User: The target is Ferrous iron transport protein A from Alphaproteobacteria.

Target sequence: MKLHELLPGRVARVRGVDPASTELEAKLREVGFSEGDEVEMLTRGPFGGRTLAVRLNRTIIALRAPEAALVEVEPV

Starting nanobody, numbered sequentially along the chain: QVQLVESGGGLVQAGDSLTLSCAASGRTSSIDAMGWFRQHPGKEREFVASIIWDGGGTYYADSVKGRFTISRDDVKNMVYLQMNSLKPEDTAVYYCAADRFAIITTRPPSYDYWGQGTQVTVSS

Modelled complex:
Amino acid sequence: MKLHELLPGRVARVRGVDPASTELEAKLREVGFSEGDEVEMLTRGPFGGRTLAVRLNRTIIALRAPEAALVEVEPV
Amino acid sequence: QVQLVESGGGLVQAGDSLTLSCAASGRTSSIDAMGWFRQHPGKEREFVASIIWDGGGTYYADSVKGRFTISRDDVKNMVYLQMNSLKPEDTAVYYCAADRFAIITTRPPSYDYWGQGTQVTVSS
């Protein structure tokens, strides 16, 4: 499943980052998205959840649904 | 080639309000996220608040939620941090940061551009 599909309060494991944009993939990996790591869906932003916040490796990452769709995850 | 300049820091008393400003100049059309970090004496920089430029999504550190508000002015390429109900614990150097991607992170090394910082001192 894609990261933006994860419901608040749920945990998933990162399975990959879509390489369609090499710069965006590199940025997603730089902020901490790495295969095998656990990500927790914390909350969706105001105004219909266009921005989501997740916990990853003791950091918080907020991104929009299109960027989150590049992160493949598997529910734990 | 983006320059960030912070302003609005100073000495205030606990309970006071203060507004920080960050002016972005240069190739600002490539900035998709901006925000604020702070550094307490002897500590590493910690996240305060950020905003995604398109769509206006914001995120706040728990220690400032409900007291601080981040906002922006698209025309002036400015980001503001309204700080209310200031506490001595808020004493720090406040840094403006910007990034080319619409991704907010609490991790300082991931941001492309940084300002020089502005001192905020809150006396008890």

Expert: All structures and outcomes here are computer predictions, with no laboratory measurement behind them.

User: What does the nanobody change Tyr111→Trp do?

Expert: It is predicted to weaken binding. Tyr111, in the CDR3 loop, only grazes the target's Lys27, and with tryptophan the complex cannot be modelled reliably. The larger ring may be hard to accommodate, though so faint a contact explains little. The starting design remains the incumbent.

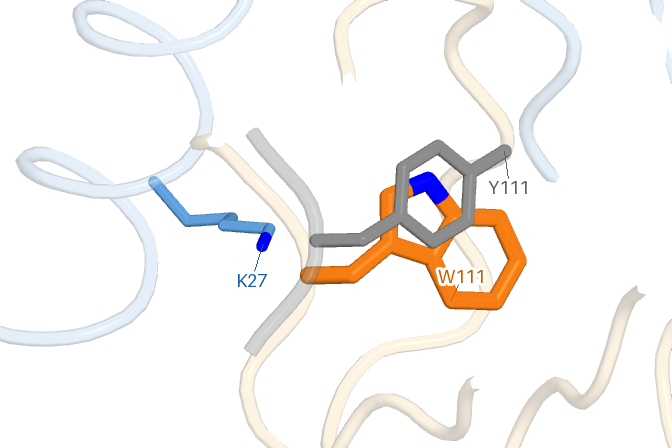
Tyr111→Trp beside the target's Lys27, with the old side chain gray, the new one orange and target residues blue. Here and below, any dashes link polar atoms that lie close in one sampled model; the text goes by what most predictions agree on, which may be fewer bonds.

User: How about Phe101→Tyr, also in CDR3?

Expert: Predicted affinity falls. Phe101 lies against Glu23, Leu24 and Lys27 on a target helix, whereas the tyrosine variant has no dependable placement. Tyrosine adds only a hydroxyl, so the site may lack either room or a hydrogen-bond partner for it. Phenylalanine stays.

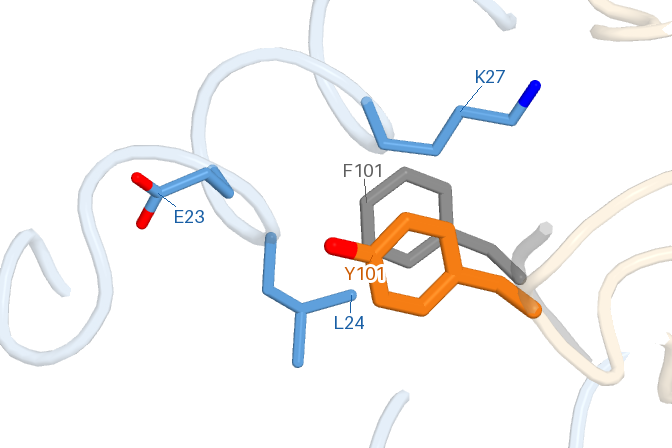
Phe101→Tyr with the target's Glu23, Leu24 and Lys27.

User: What happens with Gly57→Ser in CDR2?

Expert: This variant is predicted to bind better. Gly57 hardly reaches Thr51 on a target strand, while serine both rests against it and hydrogen-bonds to it. A small hydroxyl side chain is a natural partner for threonine, and that gain apparently outweighs losses elsewhere: the binder's Ile52 stops packing against the target's Leu63, as does its Ala102 against the target's Arg64. The Ser57 design becomes the incumbent.

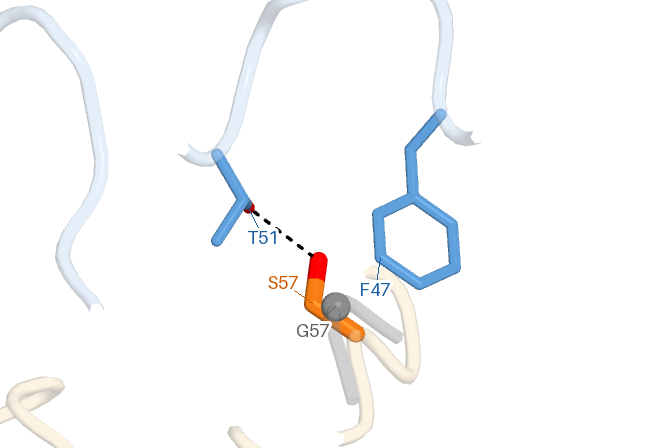
Gly57→Ser with the target's Phe47 and Thr51.

User: And Ser110→Ile in CDR3?

Expert: That is predicted to destabilize the complex severely. Ser110 hydrogen-bonds through its backbone to the target's Lys27, and with isoleucine the binder's position becomes uncertain. Isoleucine has the same backbone groups, so its branched bulk probably crowds the site or shifts the loop. Serine is kept.

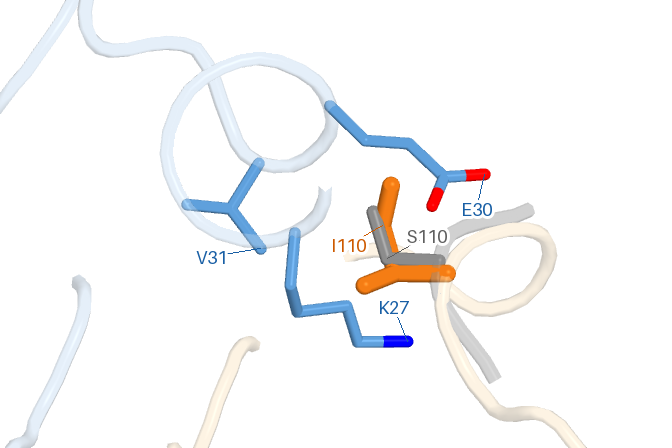
Ser110→Ile with the target's Lys27, Glu30 and Val31.

User: What does Ile104→Glu do in the same loop?

Expert: Predicted affinity falls sharply. Ile104 forms a backbone-to-backbone hydrogen bond with Ala62 on a target strand and also packs against it. No trustworthy arrangement emerges with glutamate. A charge is probably costly beside this nonpolar residue, and glutamate is less inclined than isoleucine to hold an extended backbone. The incumbent stands.

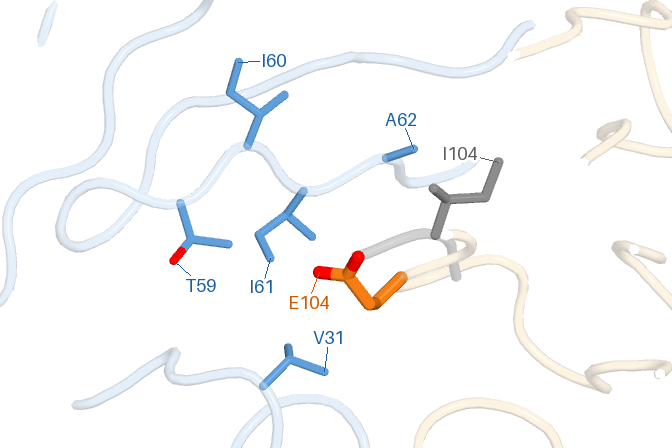
Ile104→Glu with the target's Val31, Thr59, Ile60, Ile61 and Ala62.

User: How does Phe101→Ser fare?

Expert: It is predicted to bind far worse. Serine is too short to replace the ring lying across the target's Glu23, Leu24 and Lys27, and the binder is no longer placed with confidence. Taken with tyrosine, this suggests that the site wants a broad nonpolar surface without a polar tip. Phe101 stays.

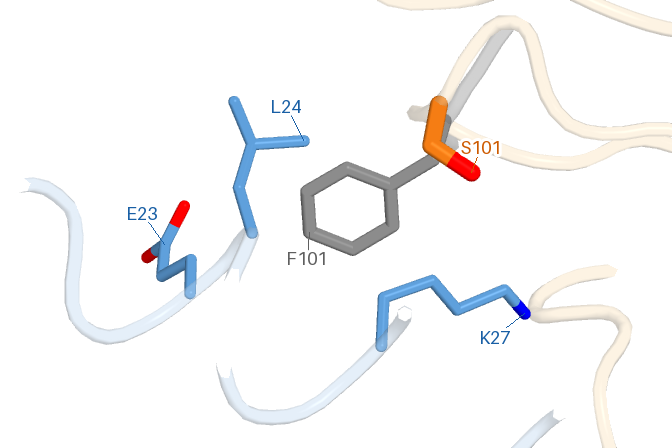
Phe101→Ser with the target's Glu23, Leu24 and Lys27.

User: What about its neighbour, Ala102→Val?

Expert: This change is predicted to impair binding greatly. In the incumbent, Ala102 only brushes the target's Leu63 and Arg64, and valine yields no reliable model of the complex. Valine branches right beside the backbone, which may clash with the target or disfavor the loop's shape. It is not carried forward.

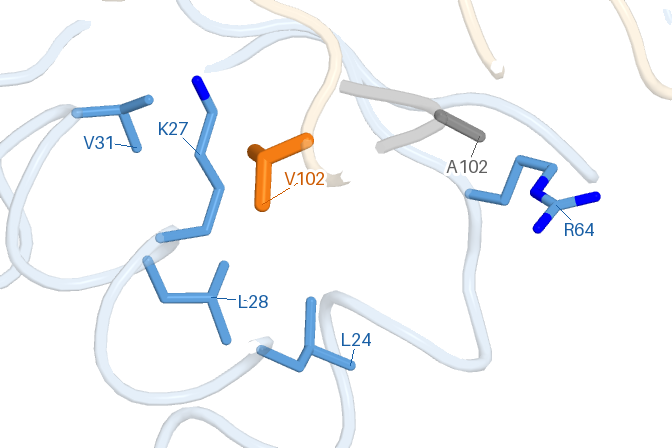
Ala102→Val, laid onto the earlier design's pose, with the target's Leu24, Lys27, Leu28, Val31 and Arg64.

User: What is the effect of Ser57→Lys?

Expert: Predicted affinity falls a long way. Ser57 packs against and hydrogen-bonds to the target's Thr51, while the lysine variant finds no convincing fit. A long, charged side chain likely overshoots a partner that a short hydroxyl reaches comfortably. Ser57 remains.

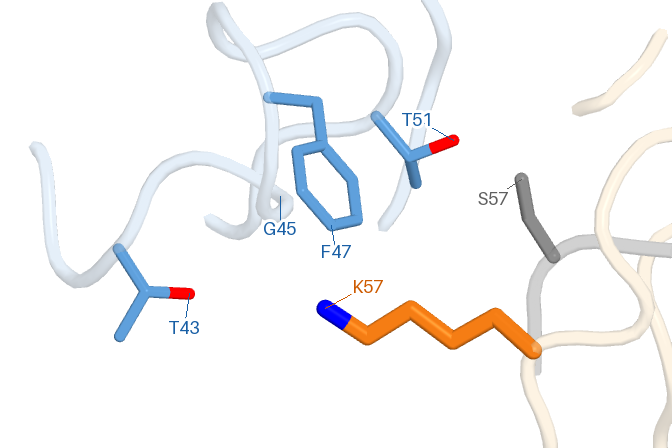
Ser57→Lys with the target's Thr43, Gly45, Phe47 and Thr51.

User: And Thr106→Ile in CDR3?

Expert: It is predicted to weaken binding drastically. Thr106 pairs backbone to backbone with the target's Ile60, packs against it, and also hydrogen-bonds to its backbone through the side chain. With isoleucine, the modelled complex is unreliable. Both residues are branched, but isoleucine is larger and has no hydroxyl, so the lost side-chain bond is a plausible cause. Threonine is retained.

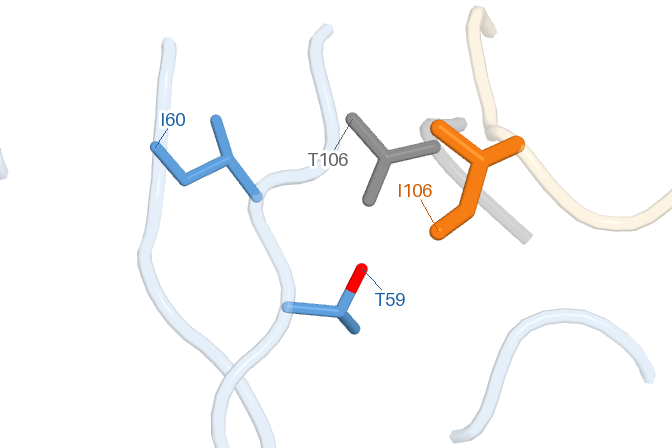
Thr106→Ile with the target's Thr59 and Ile60.

User: What does Asp32→Gly do in CDR1?

Expert: It is predicted to improve binding. Neither aspartate nor glycine makes lasting contact with the target here, and the binder's Arg107 actually stops packing against the target's Thr59, so the contacts do not explain the gain. Removing a charge or freeing the backbone might help indirectly. The new incumbent carries Gly32 and Ser57.

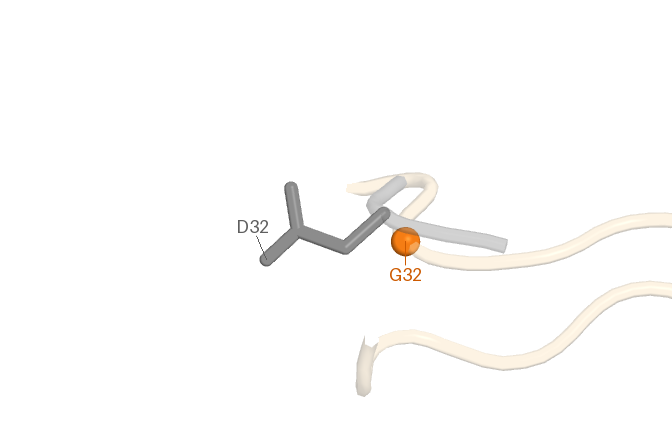
Asp32→Gly, with no target residue close enough to be drawn.

User: How about Ile104→Thr?

Expert: Predicted affinity is about unchanged. Threonine keeps the backbone hydrogen bond with the target's Ala62 but gives up isoleucine's packing against it. Meanwhile, the binder's Ile52 gains contact with the target's Ala62 and Leu63, and its Ile103 with the target's Val31, perhaps compensating. Threonine shares isoleucine's branching at the beta carbon, which may preserve the strand pairing. With no clear gain, Ile104 stays.

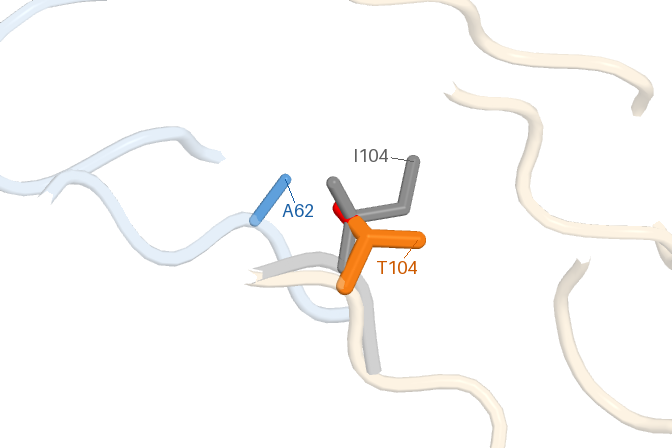
Ile104→Thr with the target's Ala62.

User: What happens with Ile52→Gln in CDR2?

Expert: The variant is predicted to bind much worse. Ile52 leans on the target's Arg64, and with glutamine there is no dependable picture of the complex. Arginine has a hydrocarbon stem, which probably suits a compact nonpolar neighbour better than a flexible amide. The incumbent is unchanged.

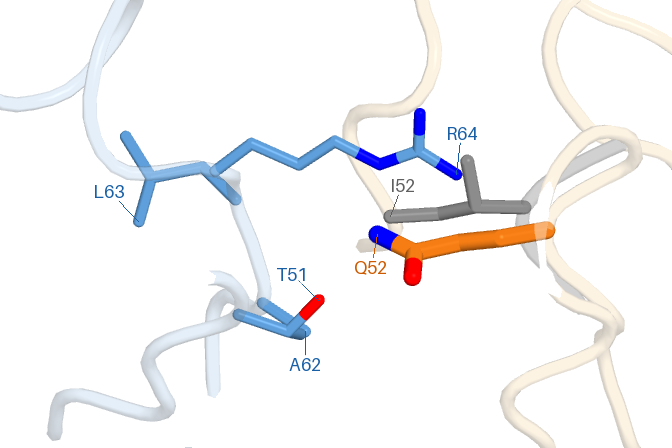
Ile52→Gln with the target's Thr51, Ala62, Leu63 and Arg64.

User: And Ile52→Pro?

Expert: This is predicted to destabilize the complex markedly. Isoleucine's packing against the target's Arg64 disappears, and proline makes no consistent contact in its place. Its ring is nonpolar but has less reach and may distort the backbone. The two substitutions suggest that shape matters along with nonpolar character, and Ile52 is kept.

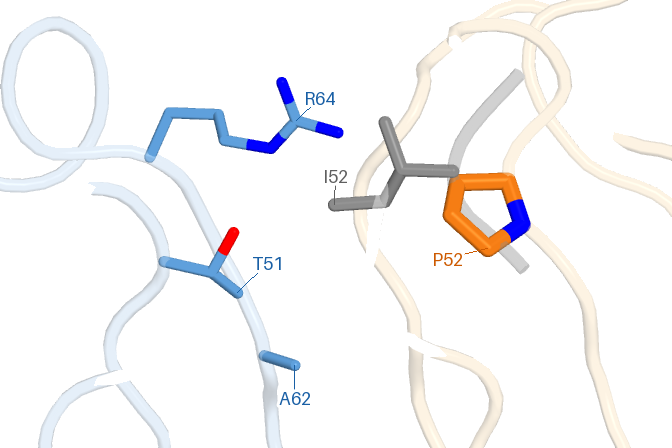
Ile52→Pro with the target's Thr51, Ala62 and Arg64.

User: What does Thr105→Tyr do in CDR3?

Expert: Predicted affinity falls steeply. Thr105 sits against the target's Val31. Tyrosine keeps that contact and adds packing and a hydrogen bond with the target's Lys27. Elsewhere, the binder's Ala102 gains contact with the target's Arg64, while its Tyr59 loses the target's Ala53. These contacts do not readily explain so large a drop, though the ring may disturb the fit between the strand-pairing residues on either side. Thr105 stays.

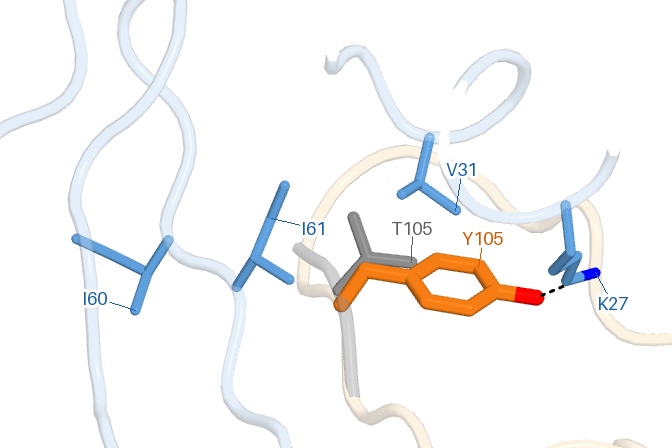
Thr105→Tyr with the target's Lys27, Val31, Ile60 and Ile61.

User: How does Asp54→Leu in CDR2 compare?

Expert: It is predicted to impair binding. Asp54 forms a salt bridge with the target's Arg64, which leucine only skims. The two side chains have similar shapes, so the missing negative charge is the likely cause. Aspartate remains.

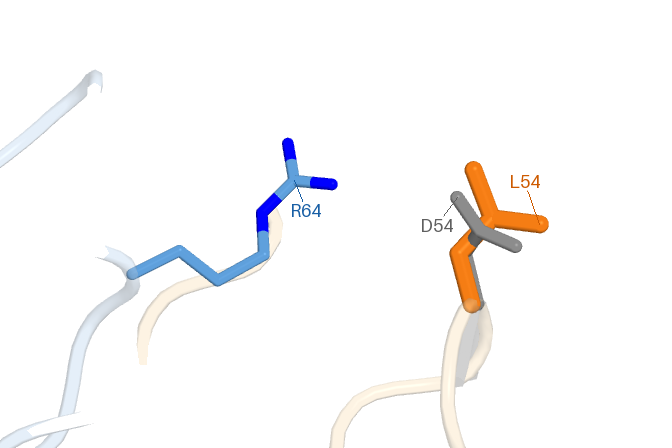
Asp54→Leu with the target's Arg64.

User: What about Ala102→Pro?

Expert: This change is predicted to strengthen binding. Where alanine only brushes the target's Leu63 and Arg64, proline packs against Arg64 and Glu67. The binder's Ile52, Ile103 and Arg107 also pick up packing against the target's Leu63, Val31 and Thr59, respectively. Proline restricts the backbone and may hold CDR3 in a suitable bend. Since valine is about as large yet predicted to bind far worse, geometry probably matters more than bulk. Pro102 joins Gly32 and Ser57 in the incumbent.

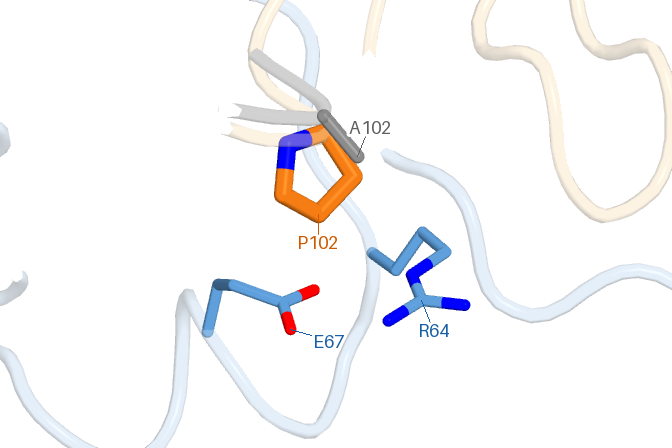
Ala102→Pro with the target's Arg64 and Glu67.

User: And next to it, Ile103→Tyr?

Expert: The design is predicted to bind far worse. Ile103 nestles against Leu28 and Val31 on the target's helix. Tyrosine keeps Val31 but trades Leu28 for the target's Lys27 and Leu63. The binder's Thr105 also loses the target's Val31, and a new salt bridge from the binder's Asp112 to the target's Lys27 does not make up the difference. The ring seems too large for this nonpolar spot, so Ile103 stays.

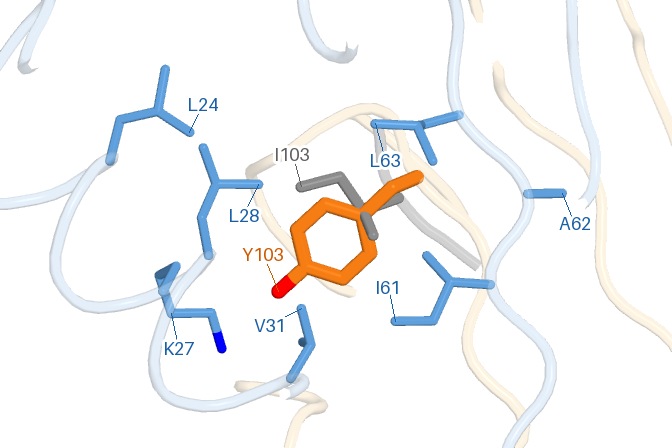
Ile103→Tyr with the target's Leu24, Lys27, Leu28, Val31, Ile61, Ala62 and Leu63.

User: What does Tyr59→Ile do in CDR2?

Expert: Predicted affinity falls. Tyr59 spreads across Ala53, Ile60 and Ala62 on the target's strands, while isoleucine reaches only Ala62. A broad ring probably covers this surface better than a short, branched side chain. Tyrosine is retained.

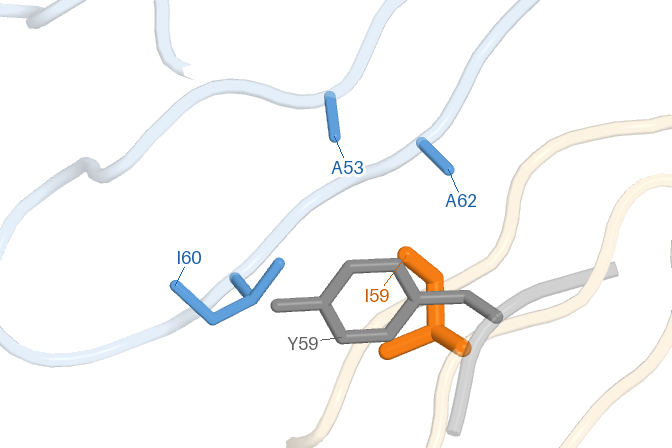
Tyr59→Ile with the target's Ala53, Ile60 and Ala62.

User: How about Ile104→Ser?

Expert: It is predicted to weaken binding greatly. Isoleucine's packing and backbone hydrogen bond with the target's Ala62 both vanish, leaving serine without a stable contact. The binder's Ile103 gains the target's Leu63, but its Thr105 loses the target's Val31. Threonine is tolerated here while serine and glutamate are not, which suggests that beta branching supports the strand pairing. The incumbent keeps Ile104.

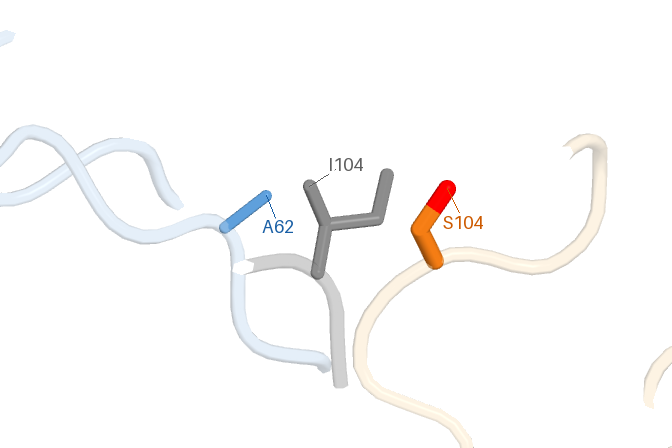
Ile104→Ser with the target's Ala62.

User: Which design comes out best overall?

Expert: The incumbent, carrying Asp32→Gly, Gly57→Ser and Ala102→Pro, is predicted to bind far better than the start, and its interface is modelled with confidence.

Final sequence: QVQLVESGGGLVQAGDSLTLSCAASGRTSSIGAMGWFRQHPGKEREFVASIIWDGGSTYYADSVKGRFTISRDDVKNMVYLQMNSLKPEDTAVYYCAADRFPIITTRPPSYDYWGQGTQVTVSS

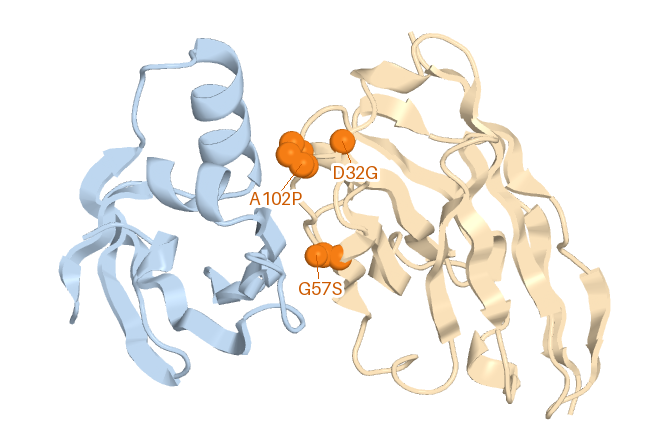
The whole final complex, with the target pale blue, the binder pale orange and the side chains that differ from the start as orange spheres.

User: What does this target want from a binder?

Expert: The predictions favor a CDR3 that pairs with the target's strand while covering the nearby helix. Along the strand, the binder needs a beta-branched residue, isoleucine or threonine, at 104 opposite the target's Ala62, and Thr106 with its hydroxyl facing the backbone of the target's Ile60. Over the target's helix, the preferred binder residues are Phe101 against Leu24 and its neighbours, Ile103 against Leu28 and Val31, compact Thr105 against Val31, and small Ser110 beside Lys27. Proline at 102 suits the space by the target's Arg64 and Glu67.

In CDR2, the predictions favor nonpolar Ile52 and negatively charged Asp54 at the target's Arg64, a short hydroxyl at 57 for the target's Thr51, and an aromatic ring at 59 across the strands. Glycine is favored at binder position 32, for reasons the contacts leave open. The final model also has salt bridges from the binder's Asp99 and Arg100 to the target's Lys27 and Glu23, respectively, though no step tests them.

The predictions argue against larger side chains at binder positions 57, 103, 105, 106, 110 and 111, tyrosine or serine at 101, valine at 102, serine or glutamate at 104, glutamine or proline at 52, and losing the charge at 54 or the ring at 59. Added contacts alone are a poor guide, as a close fit that preserves the backbone pairing appears to count for more.